The target is a DUF2969 domain-containing protein.

Target sequence: MSKKLENIDIEVNELKGKNLPTWEVIIPNKKSIGLIEKVEGRYRATTSKTSNVLFANSLESSINDLLSYFTLHEK

Starting nanobody (VHH), numbered sequentially along the chain: QVQLVESGGGLVQAGGSLRLSCAASGFTTNSHNMAWFRRAPGKEREFVAAISRTGRIKYYTDSVKGRFTISRDHAKNTVSLQMNSLRPEDTAVYYCAREKKGLFPYEEEDYGYWGQGTRVTVSA

This is the structural model for those sequences.
């Protein structure tokens, strides 16, 4: 179960100069787990290692999707 | 009545550090997302950093990432901005803000309560 994800400190950095509003999601030790772009009212997350794409309806949900993916697939 | 009062601004040399504080009254700072914005001379007010209600997620604009840290102190009902490695382009009036209603943290329009600001000047 993903209860441990609720306790992980998360840094979300806005990236300027992109064609779409874009954020980078970082967990402890400055580890980037993915990017999130706002696309036509939805949020498109791309995982750092495998470039998998996940869609969500809010930035917070998109962040949580990246965390869940990282925990399950990229440790 | 909701009130936000910033403090800790001043004059500092480039490369230096400064810690801003925002004292809140009329609500507890863990009930809403809280943010810092800044307005440089001749520019529009811009987003700097935000902290989620729970403190789990911290958001930063590109130009301050890795240098600024937002934090919350529940006991004092304050939100702080630790500013390290300051640059002349960080010179601005810094404003503390509280969100209206669980909104997206980057847009000025999503914040309904503002302090009067504290001035930060970073000299070369």

All structures and effects described here come from a structure prediction model, and none has been measured.

R56K/Y106D is predicted to weaken binding greatly relative to the starting design, which remains the incumbent. In the binder's CDR2, R56 hydrogen-bonds to target N64 and the backbone of L5 and E6, rests against E6 and I10, and pairs its main chain with that of I10. In CDR3, Y106 lies against target E14, W23 and L59 and hydrogen-bonds to the backbone of V12. The variant cannot be placed reliably on the target, so its contacts are unknown and neither substitution can be blamed alone.

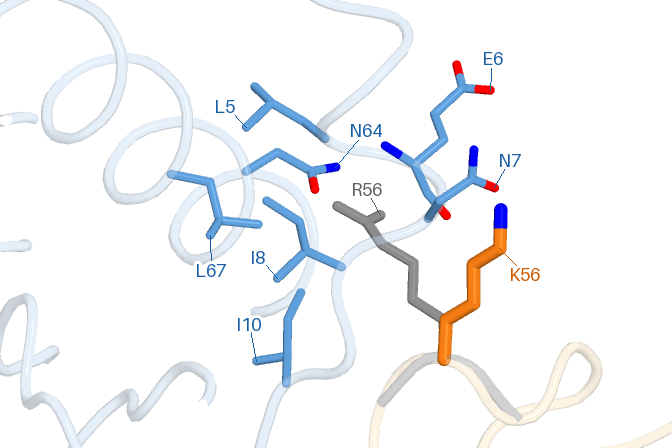
R56K, overlaid on the incumbent's pose, near target L5, E6, I10 and N64, with the old side chain gray, the new one orange and target residues blue. Each close-up shows one of several predicted models, with close polar atoms joined by dashes; the description keeps to bonds found in a majority of the models.

Y106N weakens predicted binding. The asparagine touches target E14 and hydrogen-bonds to it, but gives up the tyrosine's contacts with V12, W23 and L59. Binder D62 also loses its hold on target K16. The new polar contact seems too little to repay the loss of a ring over a largely hydrophobic patch.

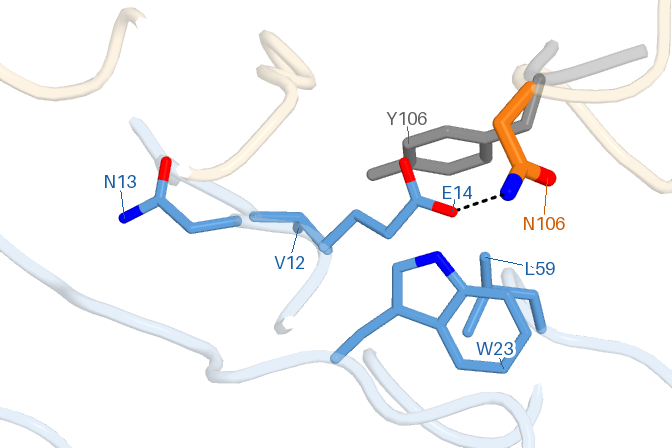
Y106N beside target V12, E14, W23 and L59.

With R56N/Y59H, binding is predicted to be much weaker. Asparagine lacks the reach of binder R56, and histidine is smaller and more polar than binder Y59, which covers the hydrophobic target residues V12, L59 and I63. Either change could be costly, but they come together, and the model finds no dependable arrangement for the complex.

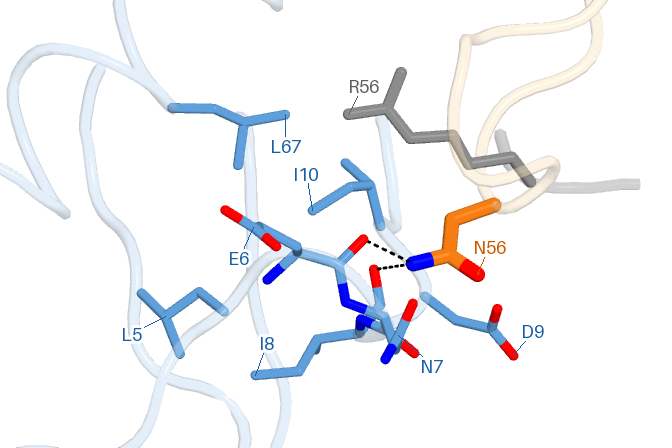
R56N with target L5, E6, I8 and I10.

R56Y on its own is predicted to weaken binding severely. The binder's position becomes uncertain, so the tyrosine's contacts cannot be read. Arginine ends in a group that can donate hydrogen bonds to several acceptors at once, and a phenol probably cannot reproduce this along the backbone of target L5 and E6.

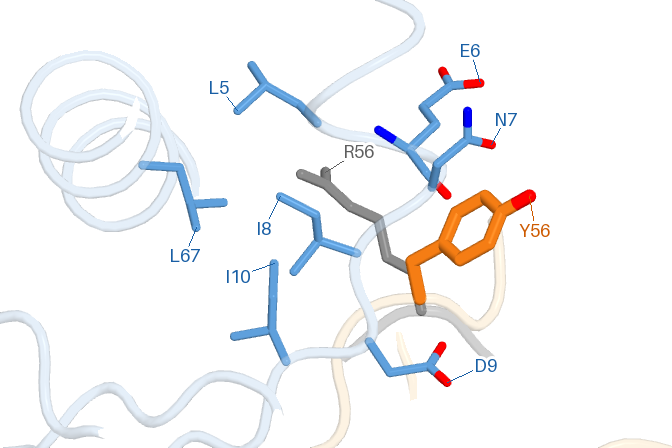
R56Y alongside the target stretch from L5 to I10.

R56S also brings a large drop in predicted binding, again without a trustworthy pose. Since a small side chain fails as a large one does, crowding is unlikely to be the whole explanation. The starting interface appears to depend on the bonds that the arginine supplies.

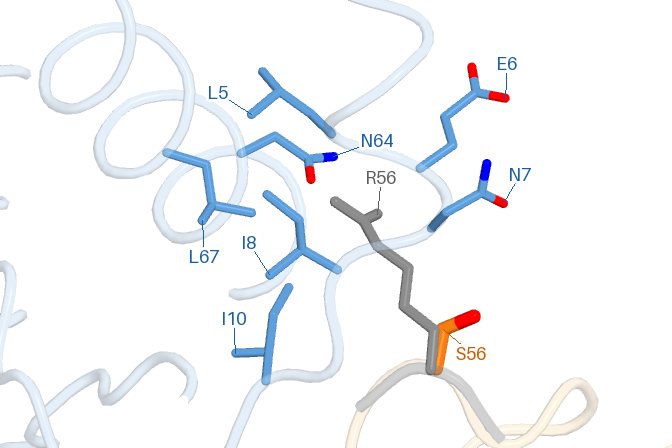
R56S, overlaid on the incumbent's pose, near target L5, E6, I10 and N64.

Y106L is expected to weaken binding sharply, and the model no longer settles on a binding mode. Leucine is hydrophobic, but it is branched and lacks the flat face that tyrosine presents to target E14, W23 and L59. Hydrophobicity alone seems insufficient at this position.

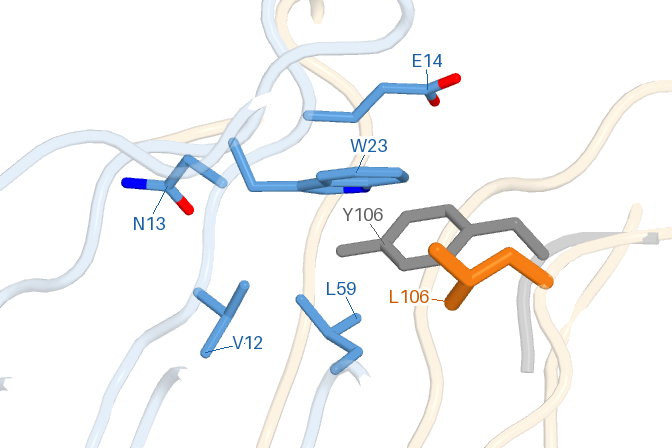
Y106L, overlaid on the incumbent's pose, near target V12, E14, W23 and L59.

Y106F is predicted to strengthen binding, and this design becomes the incumbent. The ring stays against target E14, W23 and L59, while the hydrogen bond to the V12 backbone disappears with the hydroxyl. Elsewhere, binder R56 loses its bond to target N64 and its packing against I10, and binder I57 loses touch with target I63. These losses do not explain the gain, although the hydroxyl may cost more to remove from water than its bond returns.

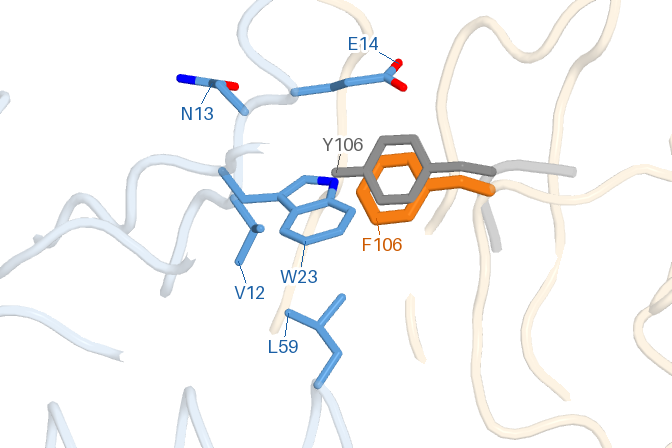
Y106F among target V12, E14, W23 and L59.

Added to the Y106F incumbent, R56F weakens predicted binding. The main-chain pairing with target I10 survives, but the arginine's hydrogen bonds to the backbone of L5, E6 and I8 are gone, as is its packing against E6. Phenylalanine has no side-chain donor and gains no packing in exchange, which plausibly accounts for the decline.

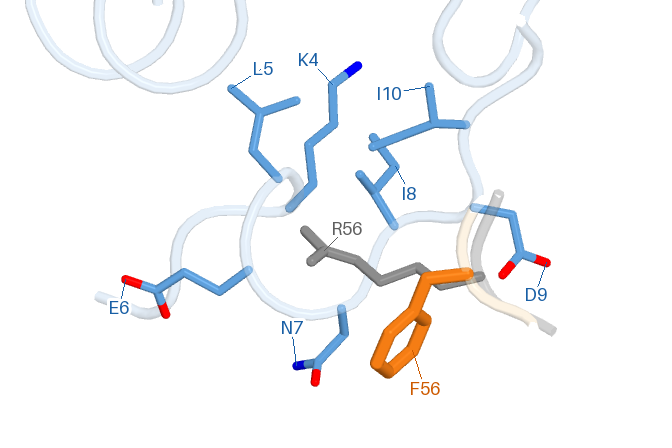
R56F alongside target residues K4 to I10.

I57L is predicted to weaken binding by a wide margin. In the incumbent, this CDR2 isoleucine leans on target I10, within a binder segment that pairs with the target's strand. A β-branched residue may hold that extended shape better than leucine does, but the variant's placement is too uncertain to show why so modest a change matters so much.

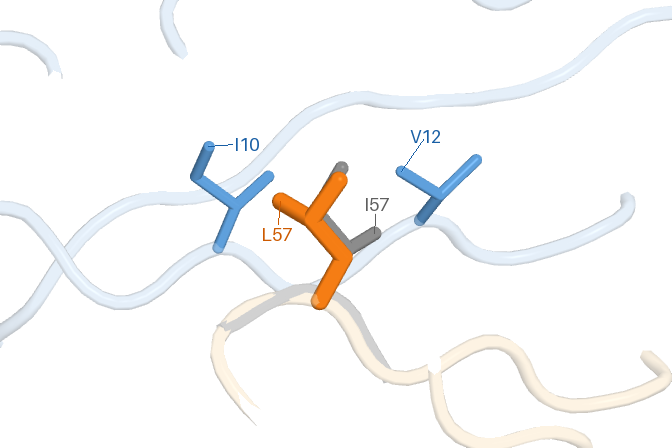
I57L, overlaid on the incumbent's pose, next to target I10 and V12.

F106R greatly weakens modelled binding and leaves the binder without a reliable position. Although target E14 offers an opposite charge nearby, the phenylalanine also covers W23 and L59. A flexible, charged side chain is probably a poor match for that nonpolar surface.

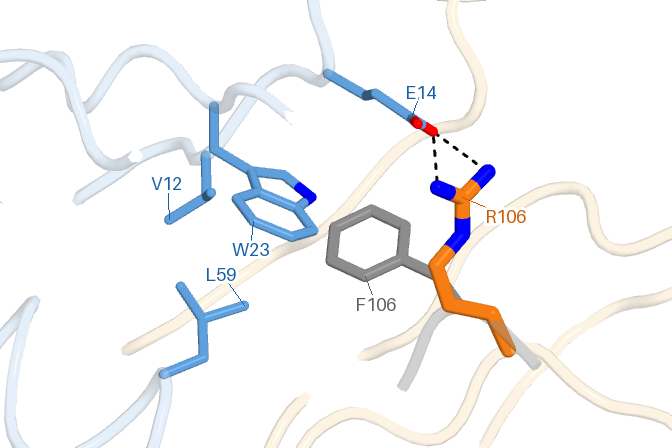
F106R with target V12, E14, W23 and L59.

F104N is predicted to strengthen binding greatly, and it joins Y106F in the incumbent. The CDR3 phenylalanine lies against target W23, Y43 and L59, whereas the asparagine hydrogen-bonds to Y43 and still touches L59. Its neighbours gain contacts too: binder L103 forms a main-chain hydrogen bond with target L59, binder F106 reaches target V12, and binder E107 makes a salt bridge with target K38. The smaller, polar residue seems to let the whole loop seat better. That apparently outweighs a loosening at binder D62, which loses its hydrogen bonds to target E14 and K16 and its contact with L15.

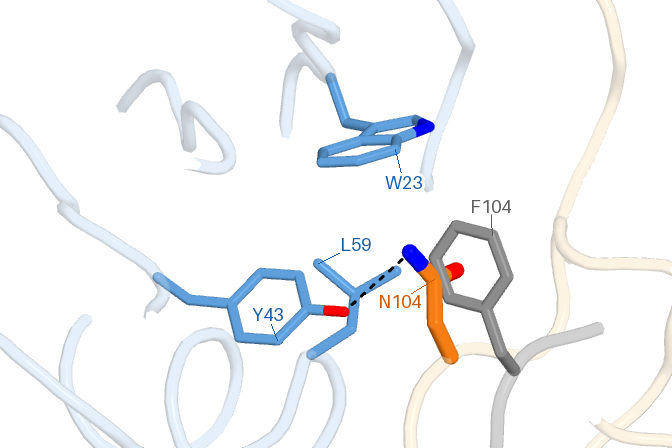
F104N facing target W23, Y43 and L59.

Predicted binding weakens with L103G/N104F. The restored phenylalanine again covers target W23, Y43 and L59, and binder D62 recovers its contacts. However, the hydrogen bond to Y43 and the salt bridge to target K38 vanish, and binder G103 does not keep the main-chain bond to L59. Binder Y59 and F106 also lose target I63 and V12, respectively. Much of this mirrors the previous design, which suggests that the reversal at 104 contributes, while the glycine's own effect is unresolved.

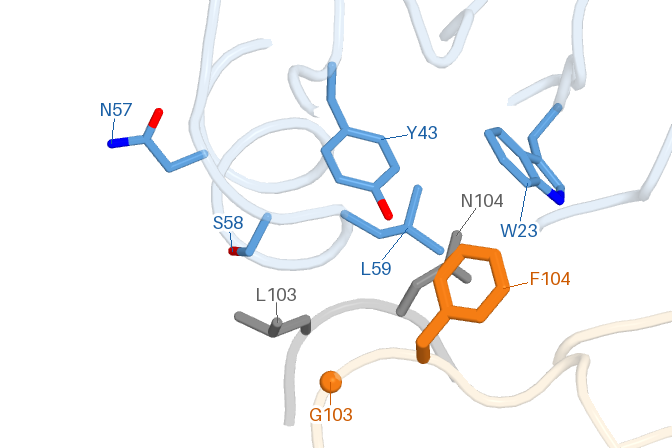
L103G/N104F near target W23, Y43, S58 and L59.

P105V/F106T strengthens predicted binding, so the incumbent now carries N104, V105 and T106. The valine gives up the proline's contact with target L59. The threonine trades the ring's broad coverage of target V12, E14, W23 and L59 for packing and a hydrogen bond at W23. Meanwhile, binder Y59 gains contact with target L59, and binder D62 regains its main-chain bond to target E14 and its contact with L15. The altered loop may let CDR3 and the paired strand fit at the same time, though the credit belongs to the two substitutions jointly.

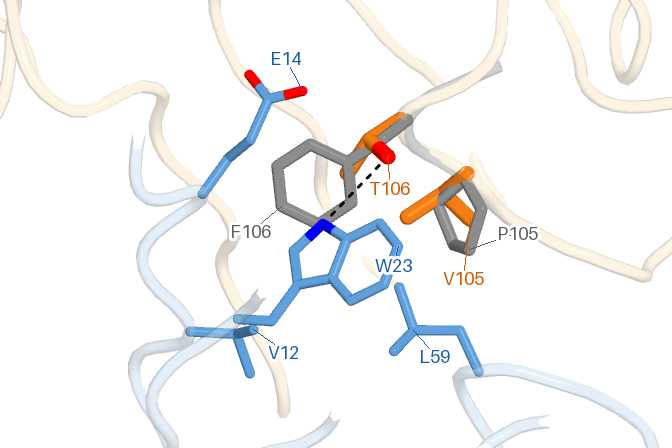
P105V/F106T beside target V12, E14, W23 and L59.

I57T/T106F leaves predicted binding about the same, and the incumbent stays. Binder T57 keeps the isoleucine's contact with target I10 but not those with E60 and I63. Binder F106 spreads over target V12, E14, W23 and L59 at the expense of the hydrogen bond to W23, while binder Y59 and D62 shed some contacts. Gains and losses may cancel. Threonine is also β-branched, which fits the idea that shape matters at 57, although this pair does not test it separately.

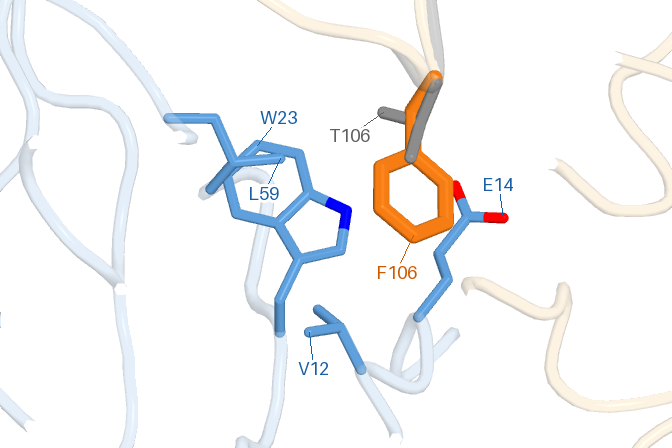
T106F with target V12, E14, W23 and L59.

R56M makes little difference to predicted binding and is not carried forward. Methionine preserves the main-chain pairing with target I10 but loses the packing on E6 and the hydrogen bonds to the E6 and I8 backbone. Replacing the arginine is costly in earlier designs, so the remodelled CDR3 may have made the interface less reliant on it. Methionine could also simply be an easier replacement.

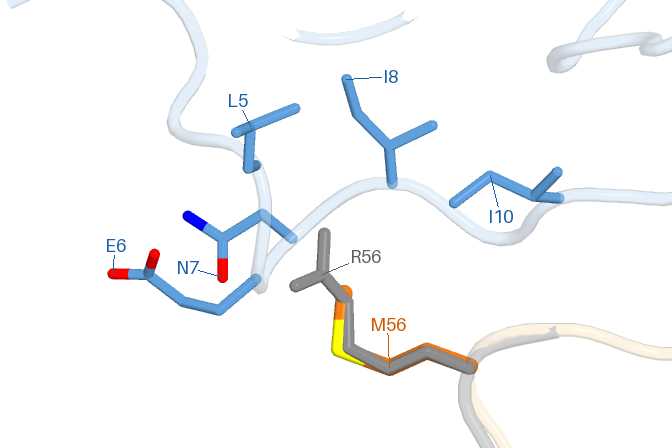
R56M near target L5, E6, I8 and I10.

L103W/T106L is predicted to weaken binding drastically. Binder W103 keeps the main-chain bond to target L59 and gains no packing for its extra bulk. Binder L106 touches target E14 and W23 but cannot hydrogen-bond to W23 as threonine does. Leucine at 106 also fares badly in the starting design, which makes it a suspect, but the tryptophan may contribute and the contacts hardly explain a loss this large.

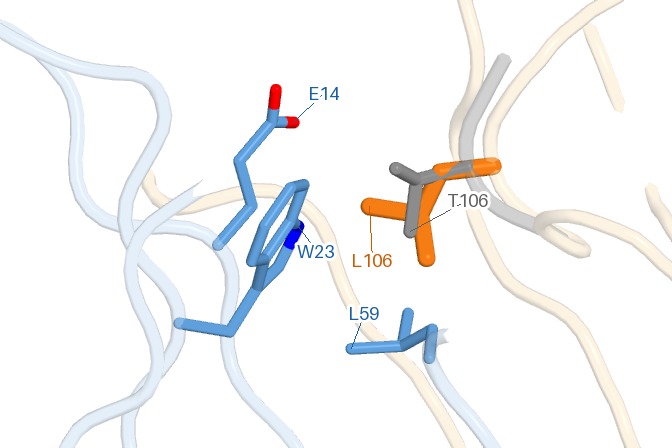
T106L beside target E14, W23 and L59.

With N33S/R56F, predicted binding is essentially unchanged, and the incumbent is kept. In CDR1, N33 only grazes target E60, and serine makes no lasting contact. Binder F56 keeps the main-chain pairing with target I10 and rests on N7 in place of the arginine's bonds to E6 and I8, while binder D62 loses its hydrogen bond to target K16. R56F is harmful before the changes at 104 to 106, so its tolerance here supports a reduced need for arginine, though N33S could be compensating.

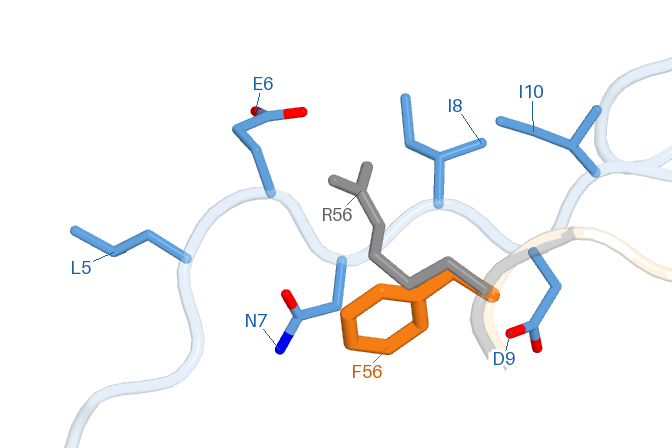
R56F with target E6, N7, I8 and I10.

G102N has no appreciable effect on predicted binding and is not retained. The CDR3 glycine merely brushes target S58, whereas the asparagine hydrogen-bonds to target E60. Competition from water, or the loss of glycine's backbone freedom, may offset the new bond.

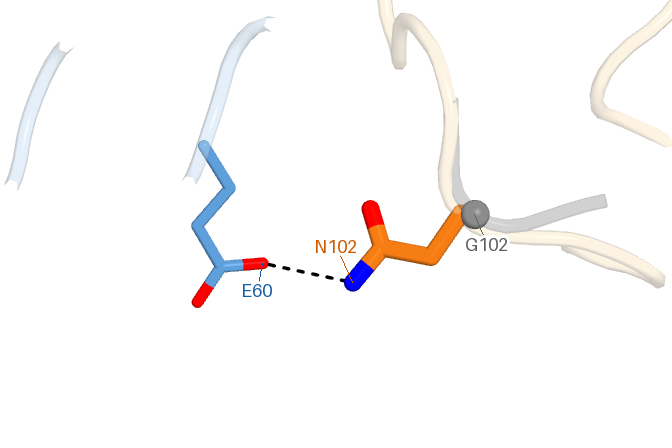
G102N next to target E60.

The best design overall is the one produced by P105V/F106T, which differs from the start by F104N/P105V/Y106T. It is predicted to bind much more strongly than the starting nanobody, and its interface is modelled with confidence.

Final sequence: QVQLVESGGGLVQAGGSLRLSCAASGFTTNSHNMAWFRRAPGKEREFVAAISRTGRIKYYTDSVKGRFTISRDHAKNTVSLQMNSLRPEDTAVYYCAREKKGLNVTEEEDYGYWGQGTRVTVSA

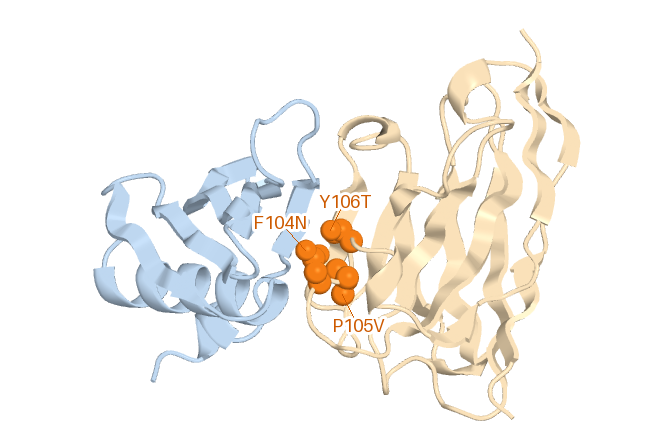
The final complex, with the target pale blue, the binder pale orange and the side chains of F104N/P105V/Y106T as orange spheres.

For this target, the predictions favor a binder that pairs with the strand from I10 to E14, using the main chain of binder R56, K58, Y60 and D62. Beside that pairing, binder I57 and Y59 together cover target I10, V12, L59 and I63. A β-branched residue appears to suit 57, and tyrosine is the cautious choice at 59, where no substitution is tested alone. Arginine is the safest residue at 56, although designs with the final CDR3 accept methionine or, alongside N33S, phenylalanine.

In CDR3, the predictions favor small polar side chains that hydrogen-bond to the target's aromatic residues: asparagine at 104 for target Y43 and, together with valine at 105, threonine at 106 for target W23. These accompany a main-chain bond from binder L103 to target L59 and a salt bridge from binder E107 to target K38. Phenylalanine is a reasonable alternative at 106. The predictions argue against leucine at 57, against leucine, asparagine or arginine at 106, and against serine or tyrosine at 56 with the starting CDR3. Aspartate at 106, lysine or asparagine at 56, histidine at 59, and glycine or tryptophan at 103 appear only in unfavorable pairs, so the case for avoiding each is less certain.